# Substitutions in an antibody Fv directed at a GmrSD domain protein

The target is a GmrSD restriction endonucleases C-terminal domain-containing protein from Actinomycetes.

Target sequence: MTGYSRAKFPHWQSQSLKGPGCDTREVVLKRDGTAVRHDDECRAVSGRWKSVYDGRSYTRSSSVDIDHMVPLANAWRSGADTWSTQRRRAFANDLSRPQLIAVSAASNRSKGDQSPDQWKPPLRSYWCTYARAWVQVKQHYALSITQTEKAALGEMLDTCR

Starting Fv, with each chain numbered sequentially: VH: EVQLVQSGAEVKKPGESLKISCKGSGYEFTFDLMGWVRQMPGKGLEWMGMINPGNSETRYSPSFQGQVTISADKSITTAYLQWSSLKASDTAMYYCARIDTNPWKWAFDPWGQGTLVTVSS VL: DIVMTQTPLSSPVTLGQPASISCRSSQSLLFTDGSNMLSWLQQRPGQPPRLLIYKASNRDSGVPDRFSGSGAGTDFTLKISRVEAEDVGVYYCMQTFKPPFTFGGGTKVEIK

Predicted starting complex, target first:
Amino acid sequence: MTGYSRAKFPHWQSQSLKGPGCDTREVVLKRDGTAVRHDDECRAVSGRWKSVYDGRSYTRSSSVDIDHMVPLANAWRSGADTWSTQRRRAFANDLSRPQLIAVSAASNRSKGDQSPDQWKPPLRSYWCTYARAWVQVKQHYALSITQTEKAALGEMLDTCR
Amino acid sequence: EVQLVQSGAEVKKPGESLKISCKGSGYEFTFDLMGWVRQMPGKGLEWMGMINPGNSETRYSPSFQGQVTISADKSITTAYLQWSSLKASDTAMYYCARIDTNPWKWAFDPWGQGTLVTVSS
Amino acid sequence: DIVMTQTPLSSPVTLGQPASISCRSSQSLLFTDGSNMLSWLQQRPGQPPRLLIYKASNRDSGVPDRFSGSGAGTDFTLKISRVEAEDVGVYYCMQTFKPPFTFGGGTKVEIK
């Protein structure tokens, strides 16, 4: 993990010329919530968010985090240490792959930077989607997978039927 | 090293058109915004507007809306500032500056060397 | 629009002595991540502006440690601990909290 810090993966990137408050976090909060309202600076001030990691619902954006499906620290040890800062920024703000998801702050803190062999969503019904998203992101960015990570992903993918 | 290199000084007459350029290097041109700043002789700095080179979206300061056109050509990492009809009051130094949208920074860095535009009869 | 007010307009300083420049914004520059969206720029005579300080207190790479920024919300200060001959120029504060981005009127630092 030599040289790693969260600052190596700049986020949240501005997504609109309306200003720095109209960033990737606010885009994901709107995408993943229901009845989400924004103020003039694009901040989510109300809405409903169902956390797919634990199945619980929240009405305050402060209770919701934007999780990186493949955590930044995992990406660093999987090959992102060799990337330009701009490529790491693209990874951290990727709205096109299933890299970003609004989930409960509690589940996100529990996950931390752990791989699937160390942590899985409490809600087992999400395991198929979680494992597919993890594989898709790592495949797109050509990031490596450890043997124990591969085994855990296989277990989770078995729930896809 | 990130660098912004602007086109050379211009001497023009009122009513003439002009397009000045700012070429960026040393960074991913489409990842940050490019701003334009005017400095009238002996005066302070005024933000004119900006462009997202990745999608060509522009935003102008209200004072400059309709007065200039900001554009970019990402294939040659170059941004432009353009007048269709110059006025004598357009005489000024014009700077481009990268607006570093890195969330830990959000600052104008670096700046181009400036392009002096002189408009006189 | 956010109005940025600098004082003093001119700061003649004896070589080796400190200088202090104040910047006040018409509204808070405190962003949701806890940072203040305020930059300090230096413009030496005949040169383009140069970034000195970003997010109120962070020195940009290559900026001497005699420059320091402080403040929060609406009140900000740039200090030069020991003014050198190369520090002559005009200093601007600038907000990047929201467009239109706006500058202070500038403070001229001169050797007396």

Every structure and binding effect described here is computed rather than measured.

## The heavy CDR3 loop

The first variant changes W to D at heavy position 106 and is predicted to bind worse than the start. The tryptophan lies against target S14 and P20, whereas the aspartate variant cannot be placed reliably on the target. A small, charged side chain is probably a poor replacement for a broad ring resting on proline. The start remains the best design so far.

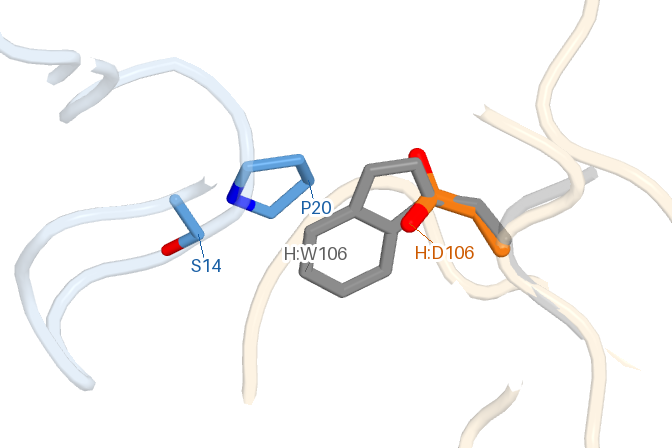
W to D at heavy position 106, laid onto the earlier pose near target S14 and P20, with the old side chain gray, the new one orange and target residues blue. Dashes in these pictures mark polar contacts in a single prediction; the discussion ignores those that don't recur across predictions.

Substituting W to Q at heavy position 104 is predicted to boost binding greatly. This tryptophan touches target A7, P10 and H11. Glutamine stays against A7 and P10 and adds a hydrogen bond to the A7 backbone, suggesting that an amide suits this site better than a bulky ring. Target Q15 also gains backbone hydrogen bonds with heavy T30 and F31, and contact with heavy L33. This variant becomes the best design so far.

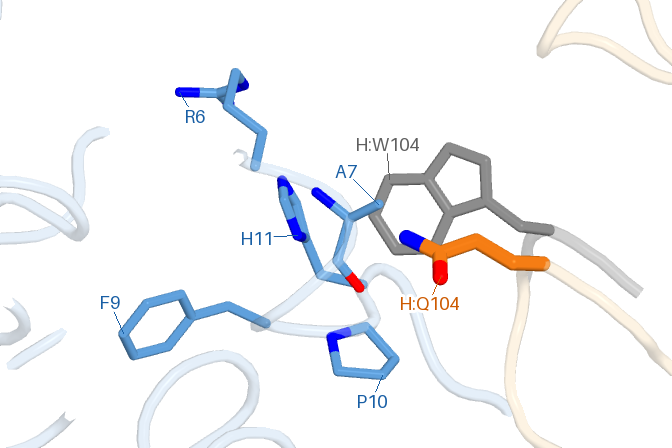
W to Q at heavy position 104, with target R6, A7, F9, P10 and H11.

## Light CDR3 and heavy CDR1

For F to M at light position 97, the predicted effect is neutral. Phenylalanine rests on target E41, while methionine only grazes E41 and P20. Elsewhere, heavy F31 picks up contact with target A90. The ring appears dispensable, but the substitution is not carried forward.

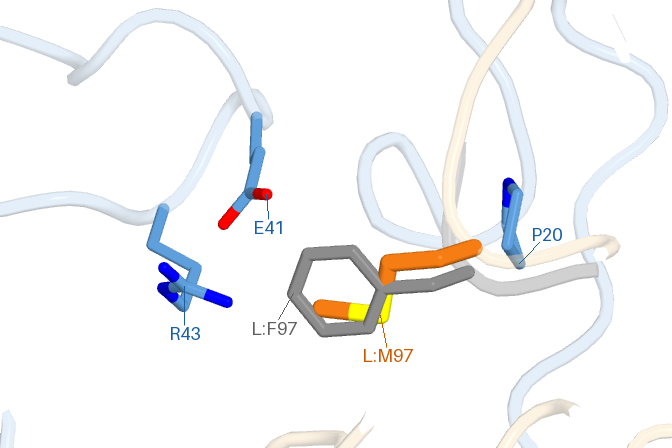
F to M at light position 97, with target P20, E41 and R43.

The next variant pairs F to I at heavy position 31 with F to Y at light position 101, and is expected to help. Isoleucine keeps the backbone hydrogen bond to target Q15 and the contact with Q86, loses the bond to Q13, and reaches R89. The tyrosine brushes target G19 and P20, where light F101 has no consistent contact. Heavy E28 gains a backbone hydrogen bond to target Q86, and heavy W106 loses touch with target G19. Neither substitution can be credited alone, and both enter the best design so far.

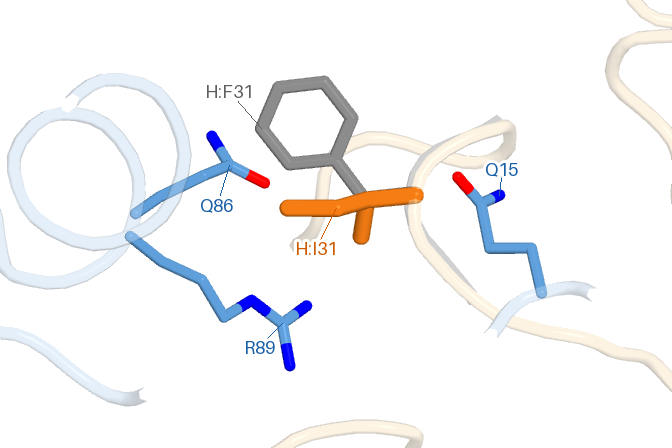
F to I at heavy position 31, with target Q15, Q86 and R89.

## Heavy CDR3 along the target loop from P10 to P20

Combining T to S at heavy position 101 with W to L at heavy position 106 is predicted to be deleterious. Both original residues sit against target S14. Serine only skims target Q13, S14 and R89, and leucine retains just P20. Heavy T30, I31 and L33 also lose their hold on target Q15. The smaller side chains may leave this loop less well supported, and neither is kept.

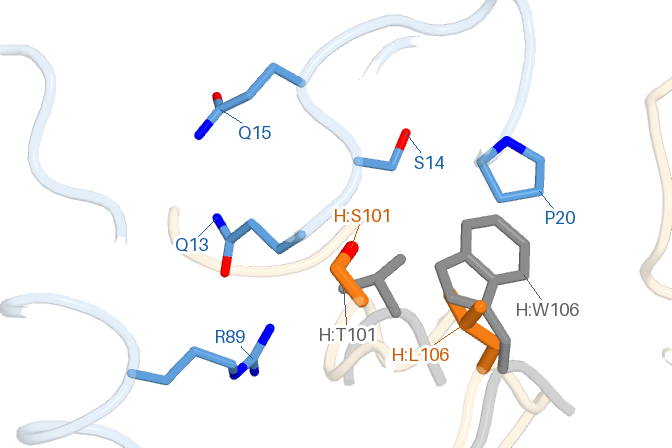
T to S at heavy position 101 and W to L at heavy position 106, with target Q13, S14, Q15, P20 and R89.

With I to F at heavy position 31 and P to D at heavy position 103, the Fv is predicted to bind worse. Proline fits against target P10 through Q13. Aspartate trades that fit for a salt bridge with target R6 and a main-chain hydrogen bond with H11. Phenylalanine touches target P10, T85, Q86 and R89 but lacks isoleucine's backbone bond to Q15.

The Fv also shifts, giving heavy N52 and E57 new contacts around target S16 and L17. Heavy E28 and T30 lose their backbone bonds to the target, and heavy D32 its salt bridge with target R89. The new interactions apparently fail to repay these losses, so the best design so far stands.

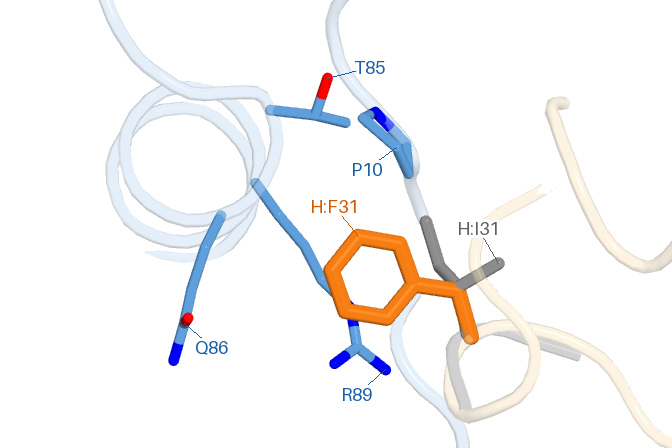
I to F at heavy position 31, with the old binder laid onto the new pose near target P10, T85, Q86 and R89.

Changing T to I at heavy position 101 and P to S at heavy position 103 is expected to hurt badly. The original pair covers target P10 through S14, and the variant has no dependable modelled placement. Proline offers both a nonpolar ring and a constrained backbone, so its loss could cost both fit and loop shape, though the isoleucine may also interfere. The pair is dropped.

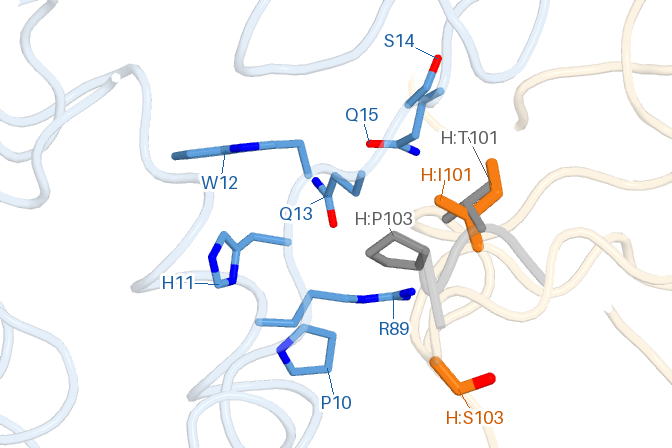
P to S at heavy position 103 and T to I at heavy position 101, laid onto the earlier pose near target P10 through Q15 and R89.

For P to G at heavy position 103 with W to F at heavy position 106, the predicted effect is strongly negative. How this variant sits is uncertain. Glycine plausibly loosens the loop that meets target P10 through Q13, while phenylalanine offers target S14 and P20 less surface than tryptophan. Neither is adopted.

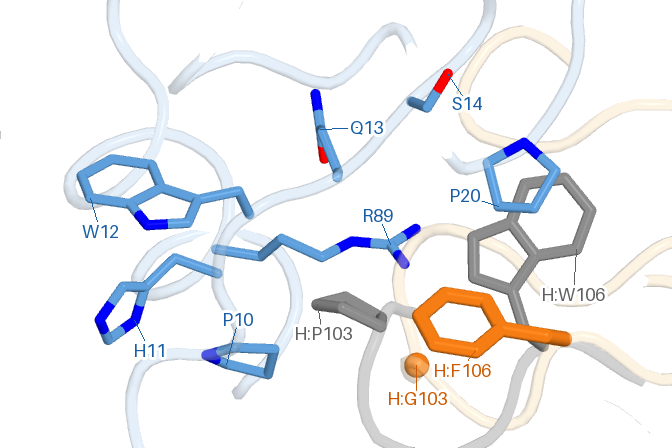
P to G at heavy position 103 and W to F at heavy position 106, laid onto the earlier pose near target P10 through S14, P20 and R89.

## Heavy CDR2 and the CDR1 loops, alongside heavy CDR3

Together, R to L at heavy position 59 and F to W at light position 31 are predicted to diminish binding sharply. Leucine still touches target L17 but cannot make arginine's hydrogen bond to its backbone. Tryptophan meets target P20 and G21 just as phenylalanine does. These modest contact changes do not explain so large a drop. The best design so far is unchanged.

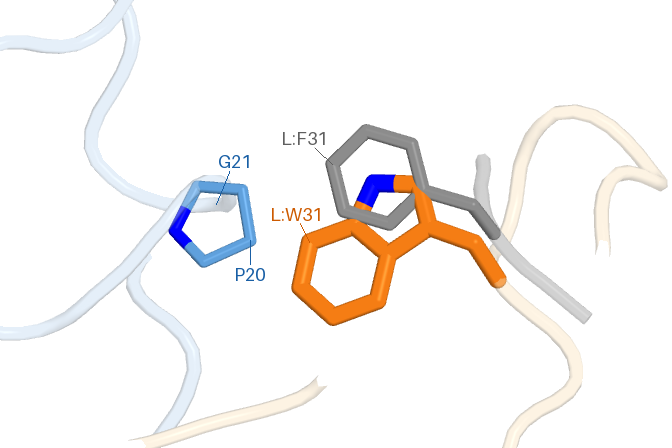
F to W at light position 31, with target P20 and G21.

A variant with I to H at heavy position 31 and Q to N at heavy position 104 is predicted to bind better. Histidine hydrogen-bonds to target Q86, replacing isoleucine's contacts with Q15, Q86 and R89. Asparagine preserves the bond to the target A7 backbone and the contact with P10, though it no longer lies against A7.

Heavy N52 gains a hydrogen bond to target Q15, while heavy E28 loses its bond to target Q86, and heavy D32 and D100 lose salt bridges with target R89. Those bridges therefore seem inessential. The substitutions' separate effects are unknown, and both join the best design so far.

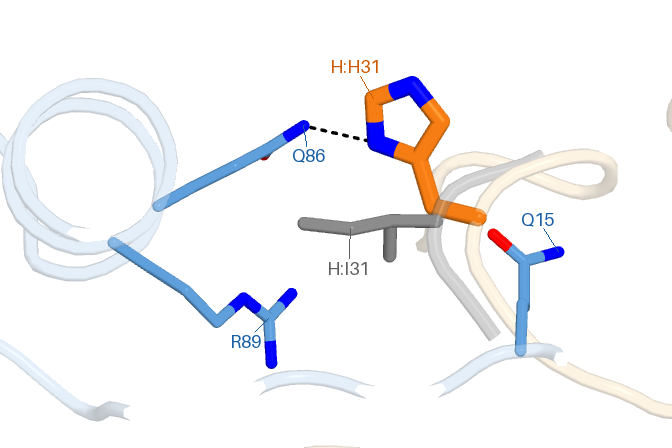
I to H at heavy position 31, with target Q15, Q86 and R89.

On its own, W to E at heavy position 106 is predicted to be highly deleterious. No trustworthy pose emerges once the ring over target S14 and P20 is gone. Glutamate reaches further than aspartate but presumably presents the same mismatch of charge against nonpolar proline. Tryptophan stays.

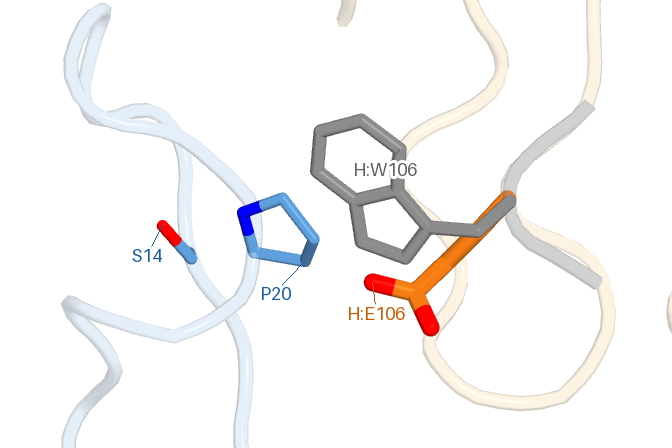
W to E at heavy position 106, laid onto the earlier pose near target S14 and P20.

Pairing H to A at heavy position 31 with R to S at heavy position 59 is predicted to be neutral. Alanine gives up the hydrogen bond to target Q86 and makes a backbone bond to Q15. Serine still touches target L17 without bonding to its backbone. Neither original side-chain bond appears indispensable, although opposing effects could cancel. The variant is not retained.

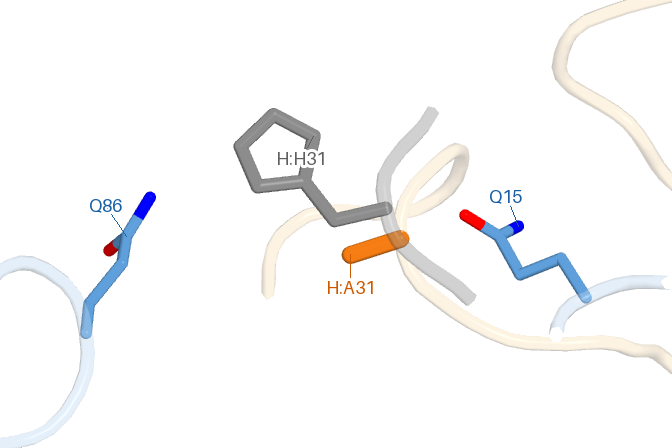
H to A at heavy position 31, with target Q15 and Q86.

With M to W at heavy position 50 and R to I at heavy position 59, the Fv is predicted to bind far worse. Both original residues lie against target L17, and the variant's placement is unresolved. Since serine seems tolerated at heavy position 59, crowding by tryptophan or branched isoleucine is a likelier cause than losing arginine alone. Both substitutions are set aside.

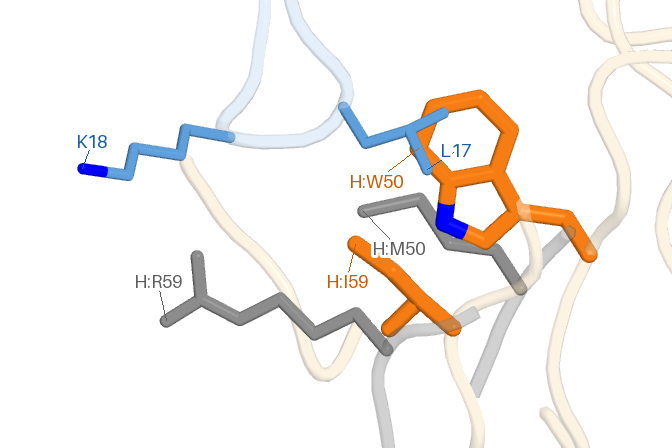
R to I at heavy position 59 and M to W at heavy position 50, with target L17 and K18.

Substituting N to P at heavy position 102 and W to N at heavy position 106 is expected to hurt severely. Heavy N102 normally meets target P10, and heavy W106 meets target S14 and P20, but the variant yields no reliable pose. Proline may distort the loop, while asparagine cannot supply the lost ring surface. Neither is carried forward.

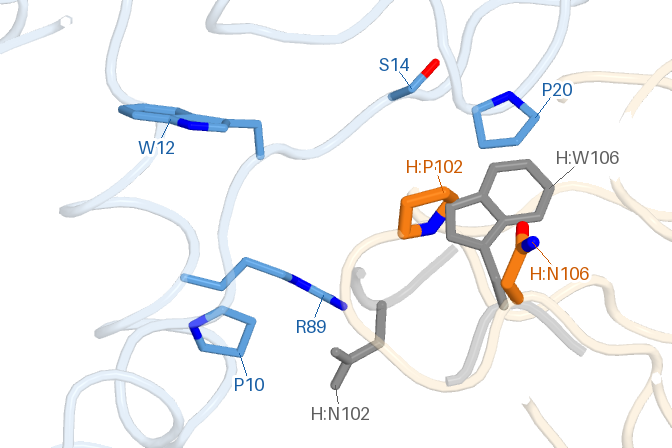
N to P at heavy position 102 and W to N at heavy position 106, laid onto the earlier pose near target P10, W12, S14, P20 and R89.

## The whole interface

The best design overall carries F to H at heavy position 31, W to N at heavy position 104 and F to Y at light position 101. It is predicted to bind far better than the start, with moderate confidence in the modelled interface.

Final sequence: VH: EVQLVQSGAEVKKPGESLKISCKGSGYEFTHDLMGWVRQMPGKGLEWMGMINPGNSETRYSPSFQGQVTISADKSITTAYLQWSSLKASDTAMYYCARIDTNPNKWAFDPWGQGTLVTVSS VL: DIVMTQTPLSSPVTLGQPASISCRSSQSLLFTDGSNMLSWLQQRPGQPPRLLIYKASNRDSGVPDRFSGSGAGTDFTLKISRVEAEDVGVYYCMQTFKPPYTFGGGTKVEIK

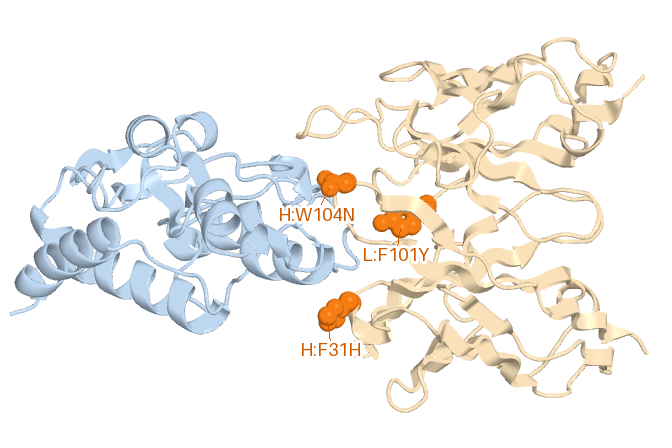
The final complex, with the target pale blue, the binder pale orange and side chains that differ from the start as orange spheres.

The predictions favor a binder that follows the target loop from P10 to G21, with heavy P103 against target P10 through Q13 and the large ring of heavy W106 over target S14 and P20. At heavy position 104, they favor an amide that hydrogen-bonds to the target A7 backbone. Around this core, heavy CDR1 and N52 bond to target Q15, heavy M50, E57 and R59 surround target L17, and light F31 covers target P20 and G21.

Heavy position 31 and light position 97 appear more permissive. The predictions disfavor acidic residues at heavy position 106 and, on the evidence of paired substitutions only, other smaller residues there, replacement of heavy P103, and branched nonpolar residues at heavy position 59 combined with tryptophan at heavy position 50 or light position 31.